The target is an OmpA family protein from Aquisalimonas sp. 2447.

Target sequence: MPPHEPLLGKLARALEAVEGRIVVAGHTDSQAIRTTRFPSNWHLSLERANSVARQLDERASLSGRLLPEGRGATEPVAGNDTAEGRARNRRVTIEIRTQ

Starting nanobody, numbered sequentially like the target: EVQLVESGGGLVQAGGFLRLSCELRGSTFSNDVVAWFRQAPGKEREFVAGMIGDNIHFEFVKGRFTISRDNAKSTVYLQMSSLKPEDTAIYFCARGLRIELPPSASDFSYWGRGTQVTVSS

Structure prediction before any mutation:
């Protein structure tokens, strides 16, 4: 995972020019999590989304359009039975929702 | 229905240039994500550059590749410069509704067949 400041900054500034809501969705693997800080996979996934949304908002004027969402383990992109697949499922996605 | 057709690949010497084209057939651009990925032998597809709408572009290969579009031709381009042998791969155009951070092939629903780029020393 090679995210770095230039890529995130370019994305944030480009999102200023796009109309609509910017959905920032967090995702987890299927392993159940229950901690004091993150009582469920949904809570963890939402915190991932919030973290990315804050970083985007720091780099561009996007407030009011960012919609962080937690998706828990409900949208896997790889199998959860391997460490590699679980790592792929622990991700954040961005999509534009026009209304 | 969306159809993606890549062209422009070929054999080029190191330090050279290529422009890859991805024609988007069947619909116009909107807020969809269009991206270029590449796959070298024995490796997984990796993100090269992506574009959301008309304005958003970002790249993985530092400073050497630029994504752009021509709305009149419904075509997205990958301008490749200062090519190196390690850029040798099949290059794929992809379209989806979202982008991962970091970008990944897993969220793209439509793919072209790919175009081979071979960079010789």
């Amino acid at each position: 995972m090679p995210p770095h400041e230039p890529l995130l900054g370019k994305l944030a500034r480009a999102l200023e020019a796009v109309e609509g809501r910017i959905v920032v969705a967090g995702h987890t693997d299927s392993q159940a999590i229950r901690t004091t800080r993150f009582p469920s996979n949904w809570h963890l996934s939402l915190e991932r989304a919030n973290s990315v949304a804050r970083q985007l908002d720091e780099r561009a004027s996007l407030s009011g359009r960012l919609l962080p969402e937690g998706r828990g383990a409900t949208e896997p992109v790889a199998g959860n039975d391997t460490a590699e697949g679980r790592a792929r499922n622990r991700r954040v996605t961005i999509e534009i929702r026009t209304q | 229905e969306v159809q993606l057709v890549e062209s422009g690949g070929g054999l080029v010497q190191a330090g050279g240039f290529l422009r890859l084209s991805c024609e988007l057939r069947g619909s116009t651009f909107s807020n969809d994500v269009v991206a270029w990925f590449r796959q070298a032998p024995g490796k997984e597809r990796e993100f090269v550059a992506g574009m959301i709408g008309d304005n958003i572009h970002f790249e993985f290969v530092k400073g050497r590749f630029t994504i752009s579009r021509d709305n009149a031709k419904s075509t997205v381009y990958l301008q490749m410069s200062s090519l190196k042998p390690e850029d040798t791969a099949i290059y794929f155009c992809a379209r989806g509704l979202r982008i991962e951070l970091p970008p990944s092939a897993s969220d793209f629903s439509y793919w072209g067949r790919g175009t081979q780029v071979t960079v010789s020393s």

Every structure and every verdict on binding here comes from computation, not from measurement.

The first round makes Asn31Gln in the binder's CDR1 and Ile99Asn in CDR3, and the pair is predicted to be deleterious. One change lengthens an amide and the other makes a hydrophobic side chain polar. Neither the start nor the variant can be placed reliably on the target, so no contacts explain the result.

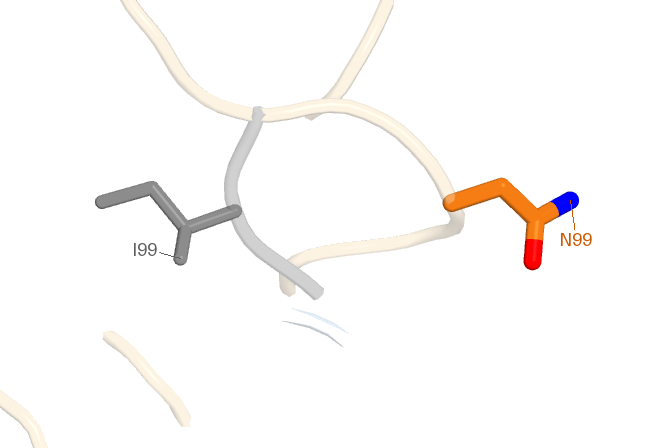
Ile99Asn, with the old binder laid onto the new pose and no target residue near enough to draw; close-ups show old side chains in gray, new ones in orange and target residues in blue. The close-ups each come from a single predicted structure, whose polar contacts are dashed; some don't hold up in repeat predictions, and the text doesn't count them.

Arg98Trp, in CDR3, is also predicted to be deleterious relative to the start. A flexible cation becomes a bulky aromatic, but the docking remains too uncertain to say which property matters.

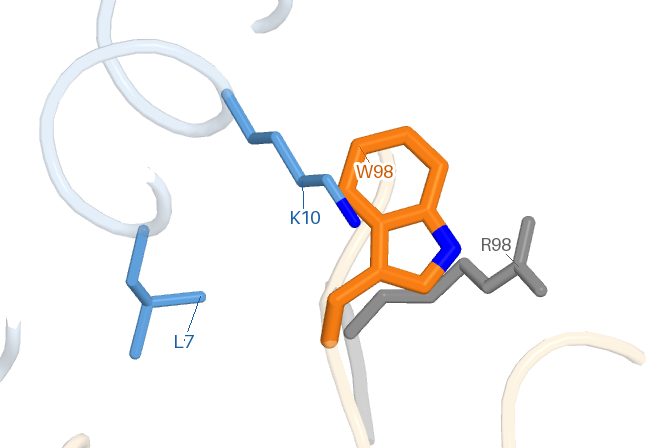
Arg98Trp near target Leu7 and Lys10, with the old binder laid onto the new pose.

Next come Ile99Leu and Pro102Leu, together predicted to be deleterious. Removing a proline may loosen CDR3, though this is conjecture with two changes and no dependable pose.

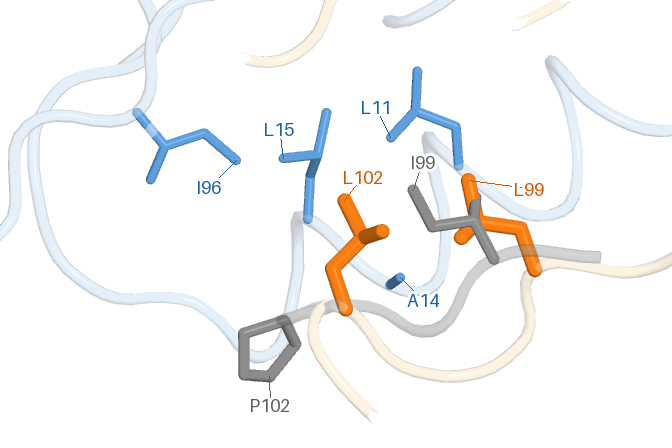
Ile99Leu and Pro102Leu with target Leu11, Ala14, Leu15 and Ile96, overlaid in the new pose.

With Glu100Lys, the predicted effect is again deleterious. This reverses a charge in CDR3, and the binder still finds no settled position from which to read a cause.

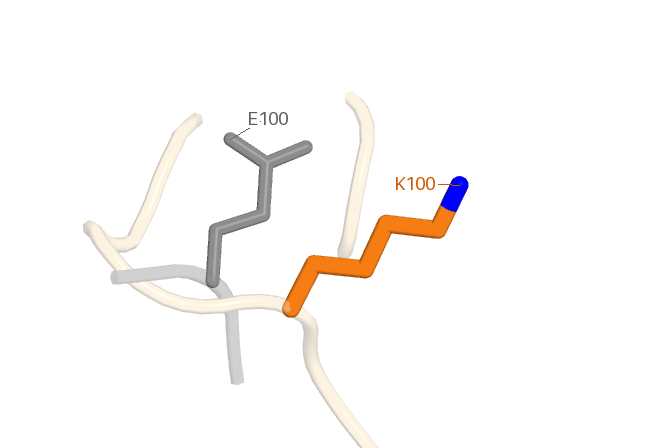
Glu100Lys overlaid in the new pose, with no target residue close enough to draw.

Ile99Thr is likewise predicted to be deleterious. Threonine keeps isoleucine's β-branch but is smaller and more polar, so hydrophobic bulk may matter here, although there are no trustworthy contacts to check.

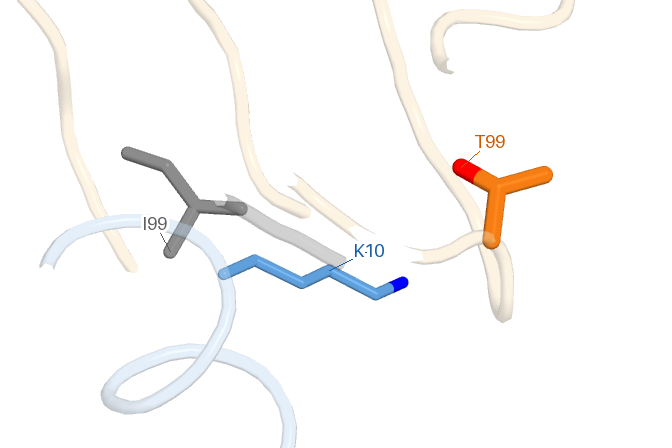
Ile99Thr near target Lys10, with the old binder superposed on the new pose.

Pairing Arg98His with Leu101Met is predicted to be deleterious. CDR3 gives up most of a positive charge and gains a more flexible hydrophobe, but the placement stays unresolved. The start remains the best design so far.

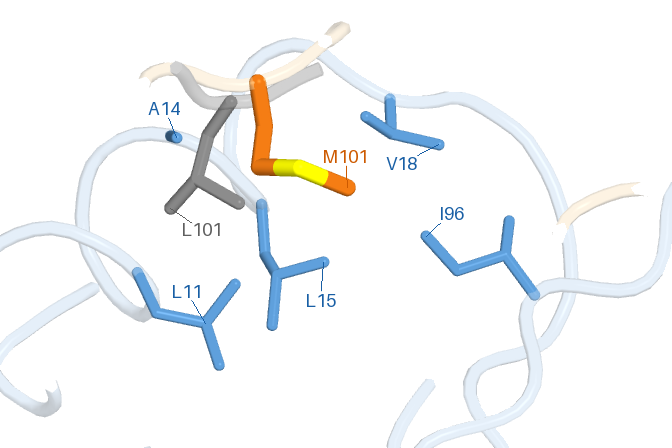
Leu101Met with target Leu11, Ala14, Leu15, Val18 and Ile96, overlaid in the new pose.

Ser104Leu, further along CDR3, is predicted to be deleterious too. It exchanges a small hydrogen-bonding side chain for a greasy one, with no credible docking to explain the cost.

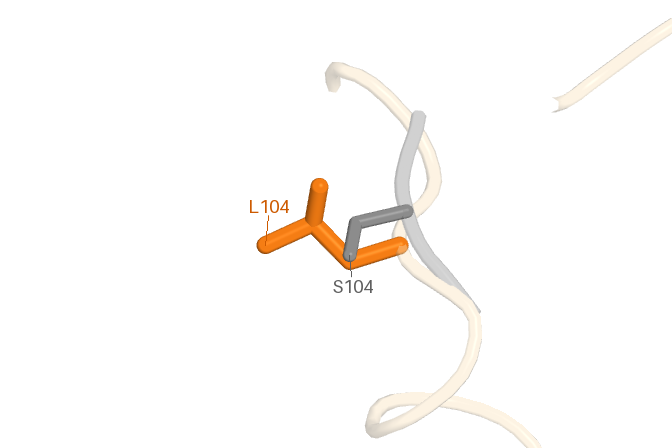
Ser104Leu overlaid in the new pose, with no target residue within drawing range.

His57Ala in CDR2 and Ser106Asp in CDR3 are jointly predicted to be beneficial. The nanobody now adopts a credible pose. Its Asp106 rests against target Val77 and forms a salt bridge with target Arg88, while its Ala57 only grazes the target helix bearing Leu7, Lys10, Leu11 and Ala14. The charge pair is a plausible anchor, but this round cannot separate the changes. Both are carried forward.

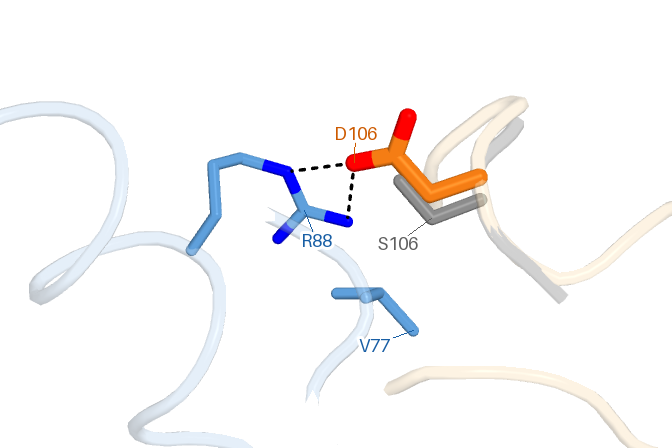
Ser106Asp with target Val77 and Arg88.

On that background, Phe58Val and Glu100Leu are predicted to be strongly deleterious. Binder Phe58 had lain against target Leu7 and Leu11, and binder Glu100 had formed salt bridges with target Arg88 and Arg91. The variant loses its defined pose. Valine may be too small to cover the leucines, or leucine may sit poorly between the arginines; either could be responsible.

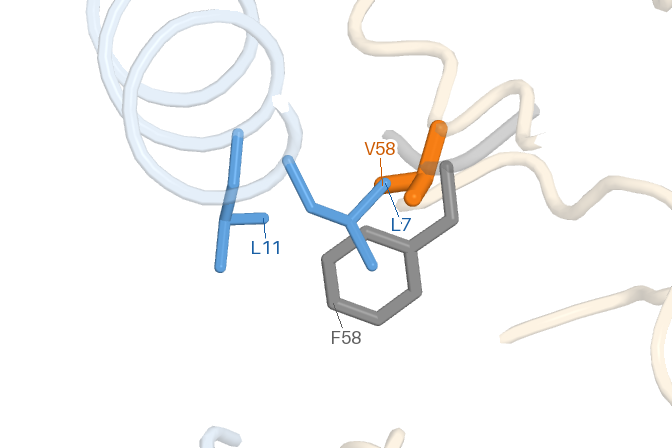
Phe58Val with target Leu7 and Leu11, the variant laid onto the earlier design's pose.

Asn31Asp with Pro102Gln is also predicted to be strongly deleterious. In the best design so far, binder Asn31 contacts target Ile96 and binder Pro102 contacts target His4; after the changes, the docking becomes unreliable. A charge beside a hydrophobic side chain could be costly, as could losing the proline's restraint on the loop.

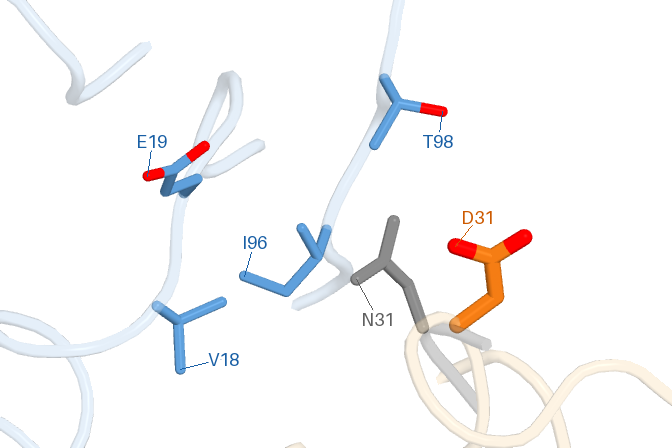
Asn31Asp with target Val18, Glu19, Ile96 and Thr98, the variant laid onto the earlier pose.

The next round makes Ala57His and Asp106Asn, and is predicted to be neutral. Binder His57 just brushes target Ala14. Binder Asn106 stays against target Val77 and hydrogen-bonds to target Arg88 in place of the salt bridge, while binder Glu100 and Ser104 lose their links to that arginine.

This variant differs from the start only at position 106, which points to that position as the source of the earlier gain and suggests that a neutral amide can serve there. The best design so far keeps Ala57 and Asp106.

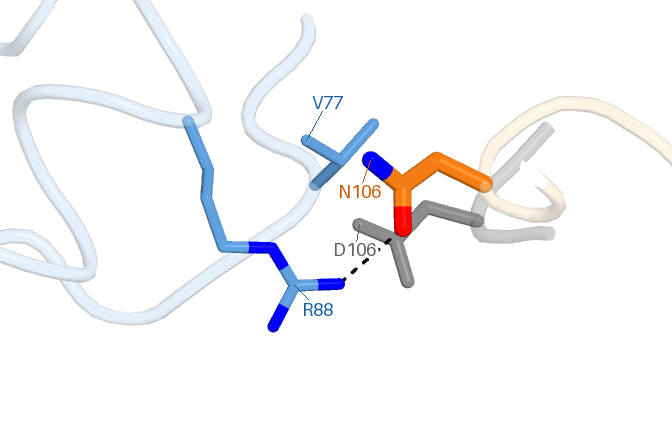
Asp106Asn with target Val77 and Arg88.

Glu100Lys, tried now on the best design so far, is predicted to be strongly deleterious. The glutamate had paired with target Arg88 and Arg91, and with lysine the binder has no reliable placement. The likely cause is repulsion from a positive charge facing two arginines.

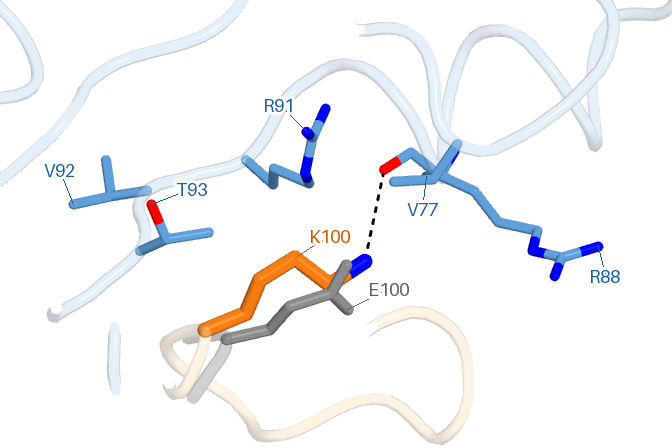
Glu100Lys with target Val77, Arg88, Arg91, Val92 and Thr93.

Ile56Asp, in CDR2, is predicted to be beneficial and is kept. The isoleucine had only skimmed target Lys10 and Ala14, and the aspartate skims Ala14 alone. Meanwhile target Arg88 loses its salt bridge to binder Glu100 and its hydrogen bond to binder Ser104. These contacts do not explain the gain; perhaps a polar side chain simply suits a position so little engaged with the target.

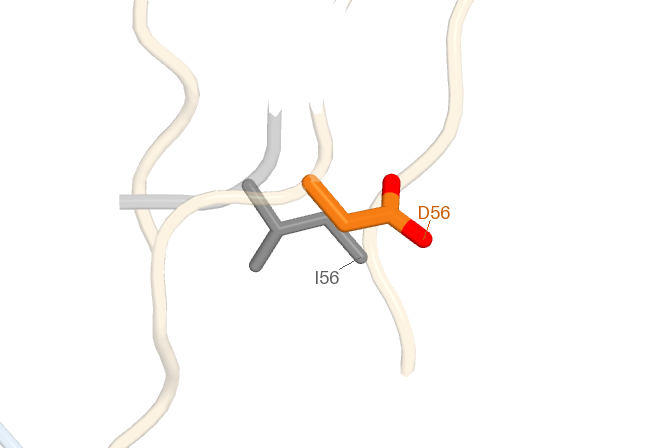
Ile56Asp, with no target residue close enough to draw.

At the neighbouring position, Asn55Ser is predicted to be neutral. The asparagine has no consistent partner, and serine makes only glancing contact with target Ala14, Ala17 and Val18, apparently too little to matter. Binder Asn55 stays.

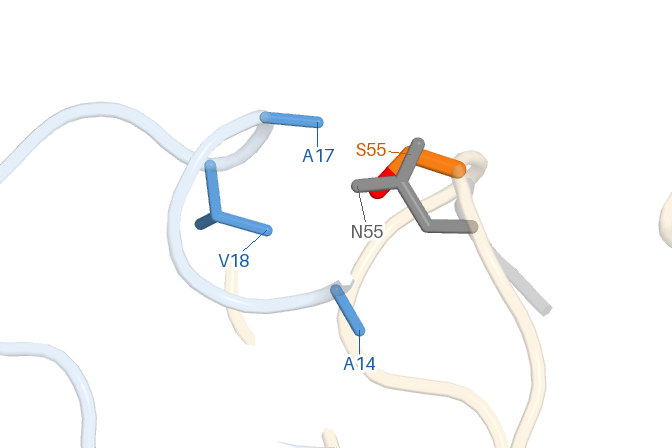
Asn55Ser with target Ala14, Ala17 and Val18.

Combining Asn55Phe with Ile99Val is predicted to be deleterious. The new ring settles on target Ala14 and Ala17, and binder Val99 preserves isoleucine's main-chain hydrogen bond with target Ile94. Binder Ala57 gains a backbone hydrogen bond with target Leu11, but binder Phe60 comes off target Leu7. The ring may shift CDR2 along the helix, or valine may fill its space less well. Added contacts evidently do not guarantee a better prediction.

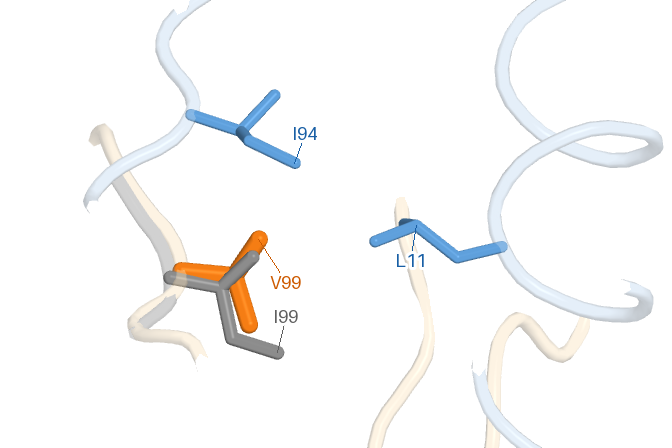
Ile99Val with target Leu11 and Ile94.

For Leu97Phe in CDR3, the predicted effect is neutral. Leucine lightly touches target Ile94 and Glu95, whereas phenylalanine leans more fully on Glu95. However, binder Arg98 loses its salt bridge to that same glutamate, so the two effects may cancel. The leucine is retained.

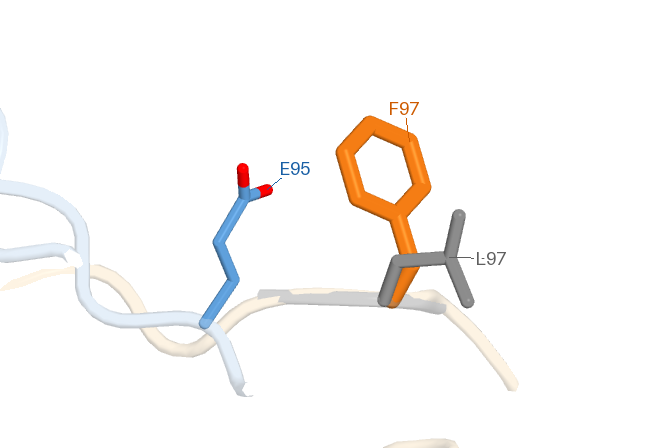
Leu97Phe with target Glu95.

Glu100Ser is predicted to be beneficial and joins the best design so far. The glutamate had packed against target Arg91 and formed a salt bridge with it, while serine scarcely reaches target Arg91, Val92 and Thr93. Elsewhere, binder Asp56 gains a salt bridge with target Lys10.

So binder position 100 does not need an acid, even though lysine fares badly there. A small, uncharged side chain may let the loop settle against the target strand without introducing repulsion.

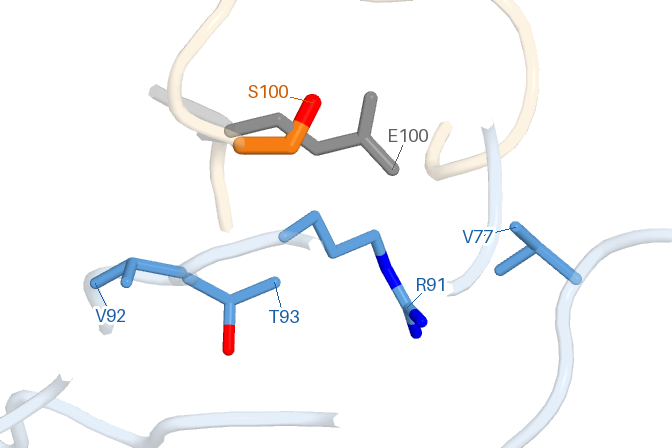
Glu100Ser with target Val77, Arg91, Val92 and Thr93.

Asn55Ser returns alongside Asp107Ser in CDR3, and the pair is predicted to be beneficial. Binder Asn55, which by now rests on target Ala14, gives way to a serine that grazes target Ala14, Ala17 and Val18. Binder Asp107 had a salt bridge with target Arg91, whereas Ser107 has no lasting contact.

Other contacts shift as well. Binder Ile52 gains packing against target Leu15 and Val18, and binder Phe58 against target Lys10, which loses its bridge to binder Asp56. Binder Arg98 loses a salt bridge with target Glu75 but escapes the like charge of target Arg71. Closer packing on the helix may explain the gain. Asn55Ser was neutral alone, but on a different background, so neither change can take sole credit. Both are kept.

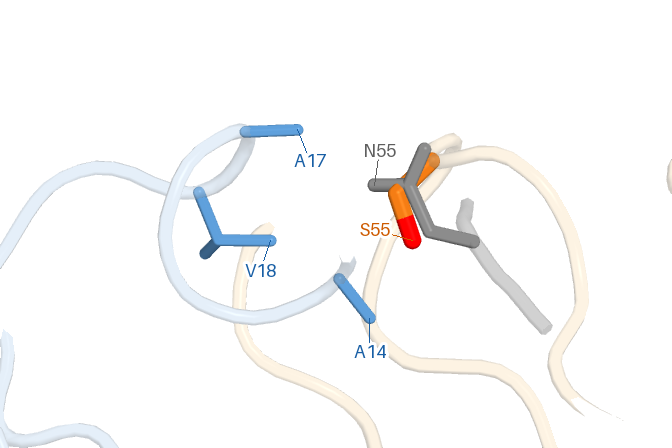
Asn55Ser beside target Ala14, Ala17 and Val18.

This is the best design overall, carrying Asn55Ser, Ile56Asp, His57Ala, Glu100Ser, Ser106Asp and Asp107Ser. It is predicted to be far better than the start, although confidence in its modelled interface is only moderate.

Final sequence: EVQLVESGGGLVQAGGFLRLSCELRGSTFSNDVVAWFRQAPGKEREFVAGMIGDSDAFEFVKGRFTISRDNAKSTVYLQMSSLKPEDTAIYFCARGLRISLPPSADSFSYWGRGTQVTVSS

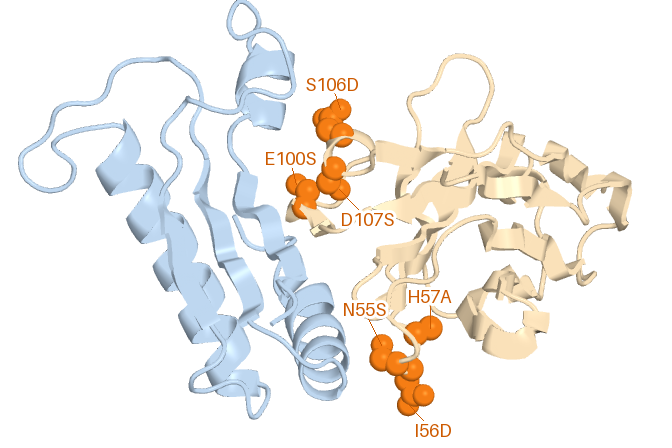
The whole final complex, with the target in pale blue, the binder in pale orange and the side chains that differ from the start as orange spheres.

Against this target, the predictions favor a binder that runs CDR3 along a strand while covering the nearby helix. Binder Ile99 and Leu101 make backbone hydrogen bonds with target Ile94 and Val92, respectively, and the Leu101 side chain contacts target Leu11 and Ile94. Binder Leu97 and Arg98 lie against target Glu95, the arginine forming a salt bridge, and binder Asn31 hydrogen-bonds to the backbone of target Ile96. On the helix, the hydrophobic binder residues Ile52, Phe58 and Pro103 between them cover target Leu7, Leu11, Leu15 and Val18, while binder Glu59 pairs with target Lys10. Most of these roles rest on the modelled pose rather than on isolated changes.

The better-supported preferences in the binder are aspartate or asparagine at 106, facing target Val77 and Arg88; a small polar residue, serine, at 100; and aspartate over isoleucine at 56. Serines at 55 and 107 are favored as a pair.

The predictions argue most clearly against a positive charge at binder position 100, beside the target's arginines. They also favor keeping binder Ile99 and Arg98, since every variant replacing either fares worse. Shrinking binder Phe58, replacing Asn31 or Pro102, and putting an aromatic at 55 all look risky, though each is tested only alongside another change. Salt bridges need not all be preserved: the favored design gives up several and retains the backbone pairing, the hydrophobic cover on the helix and a partner for target Arg88.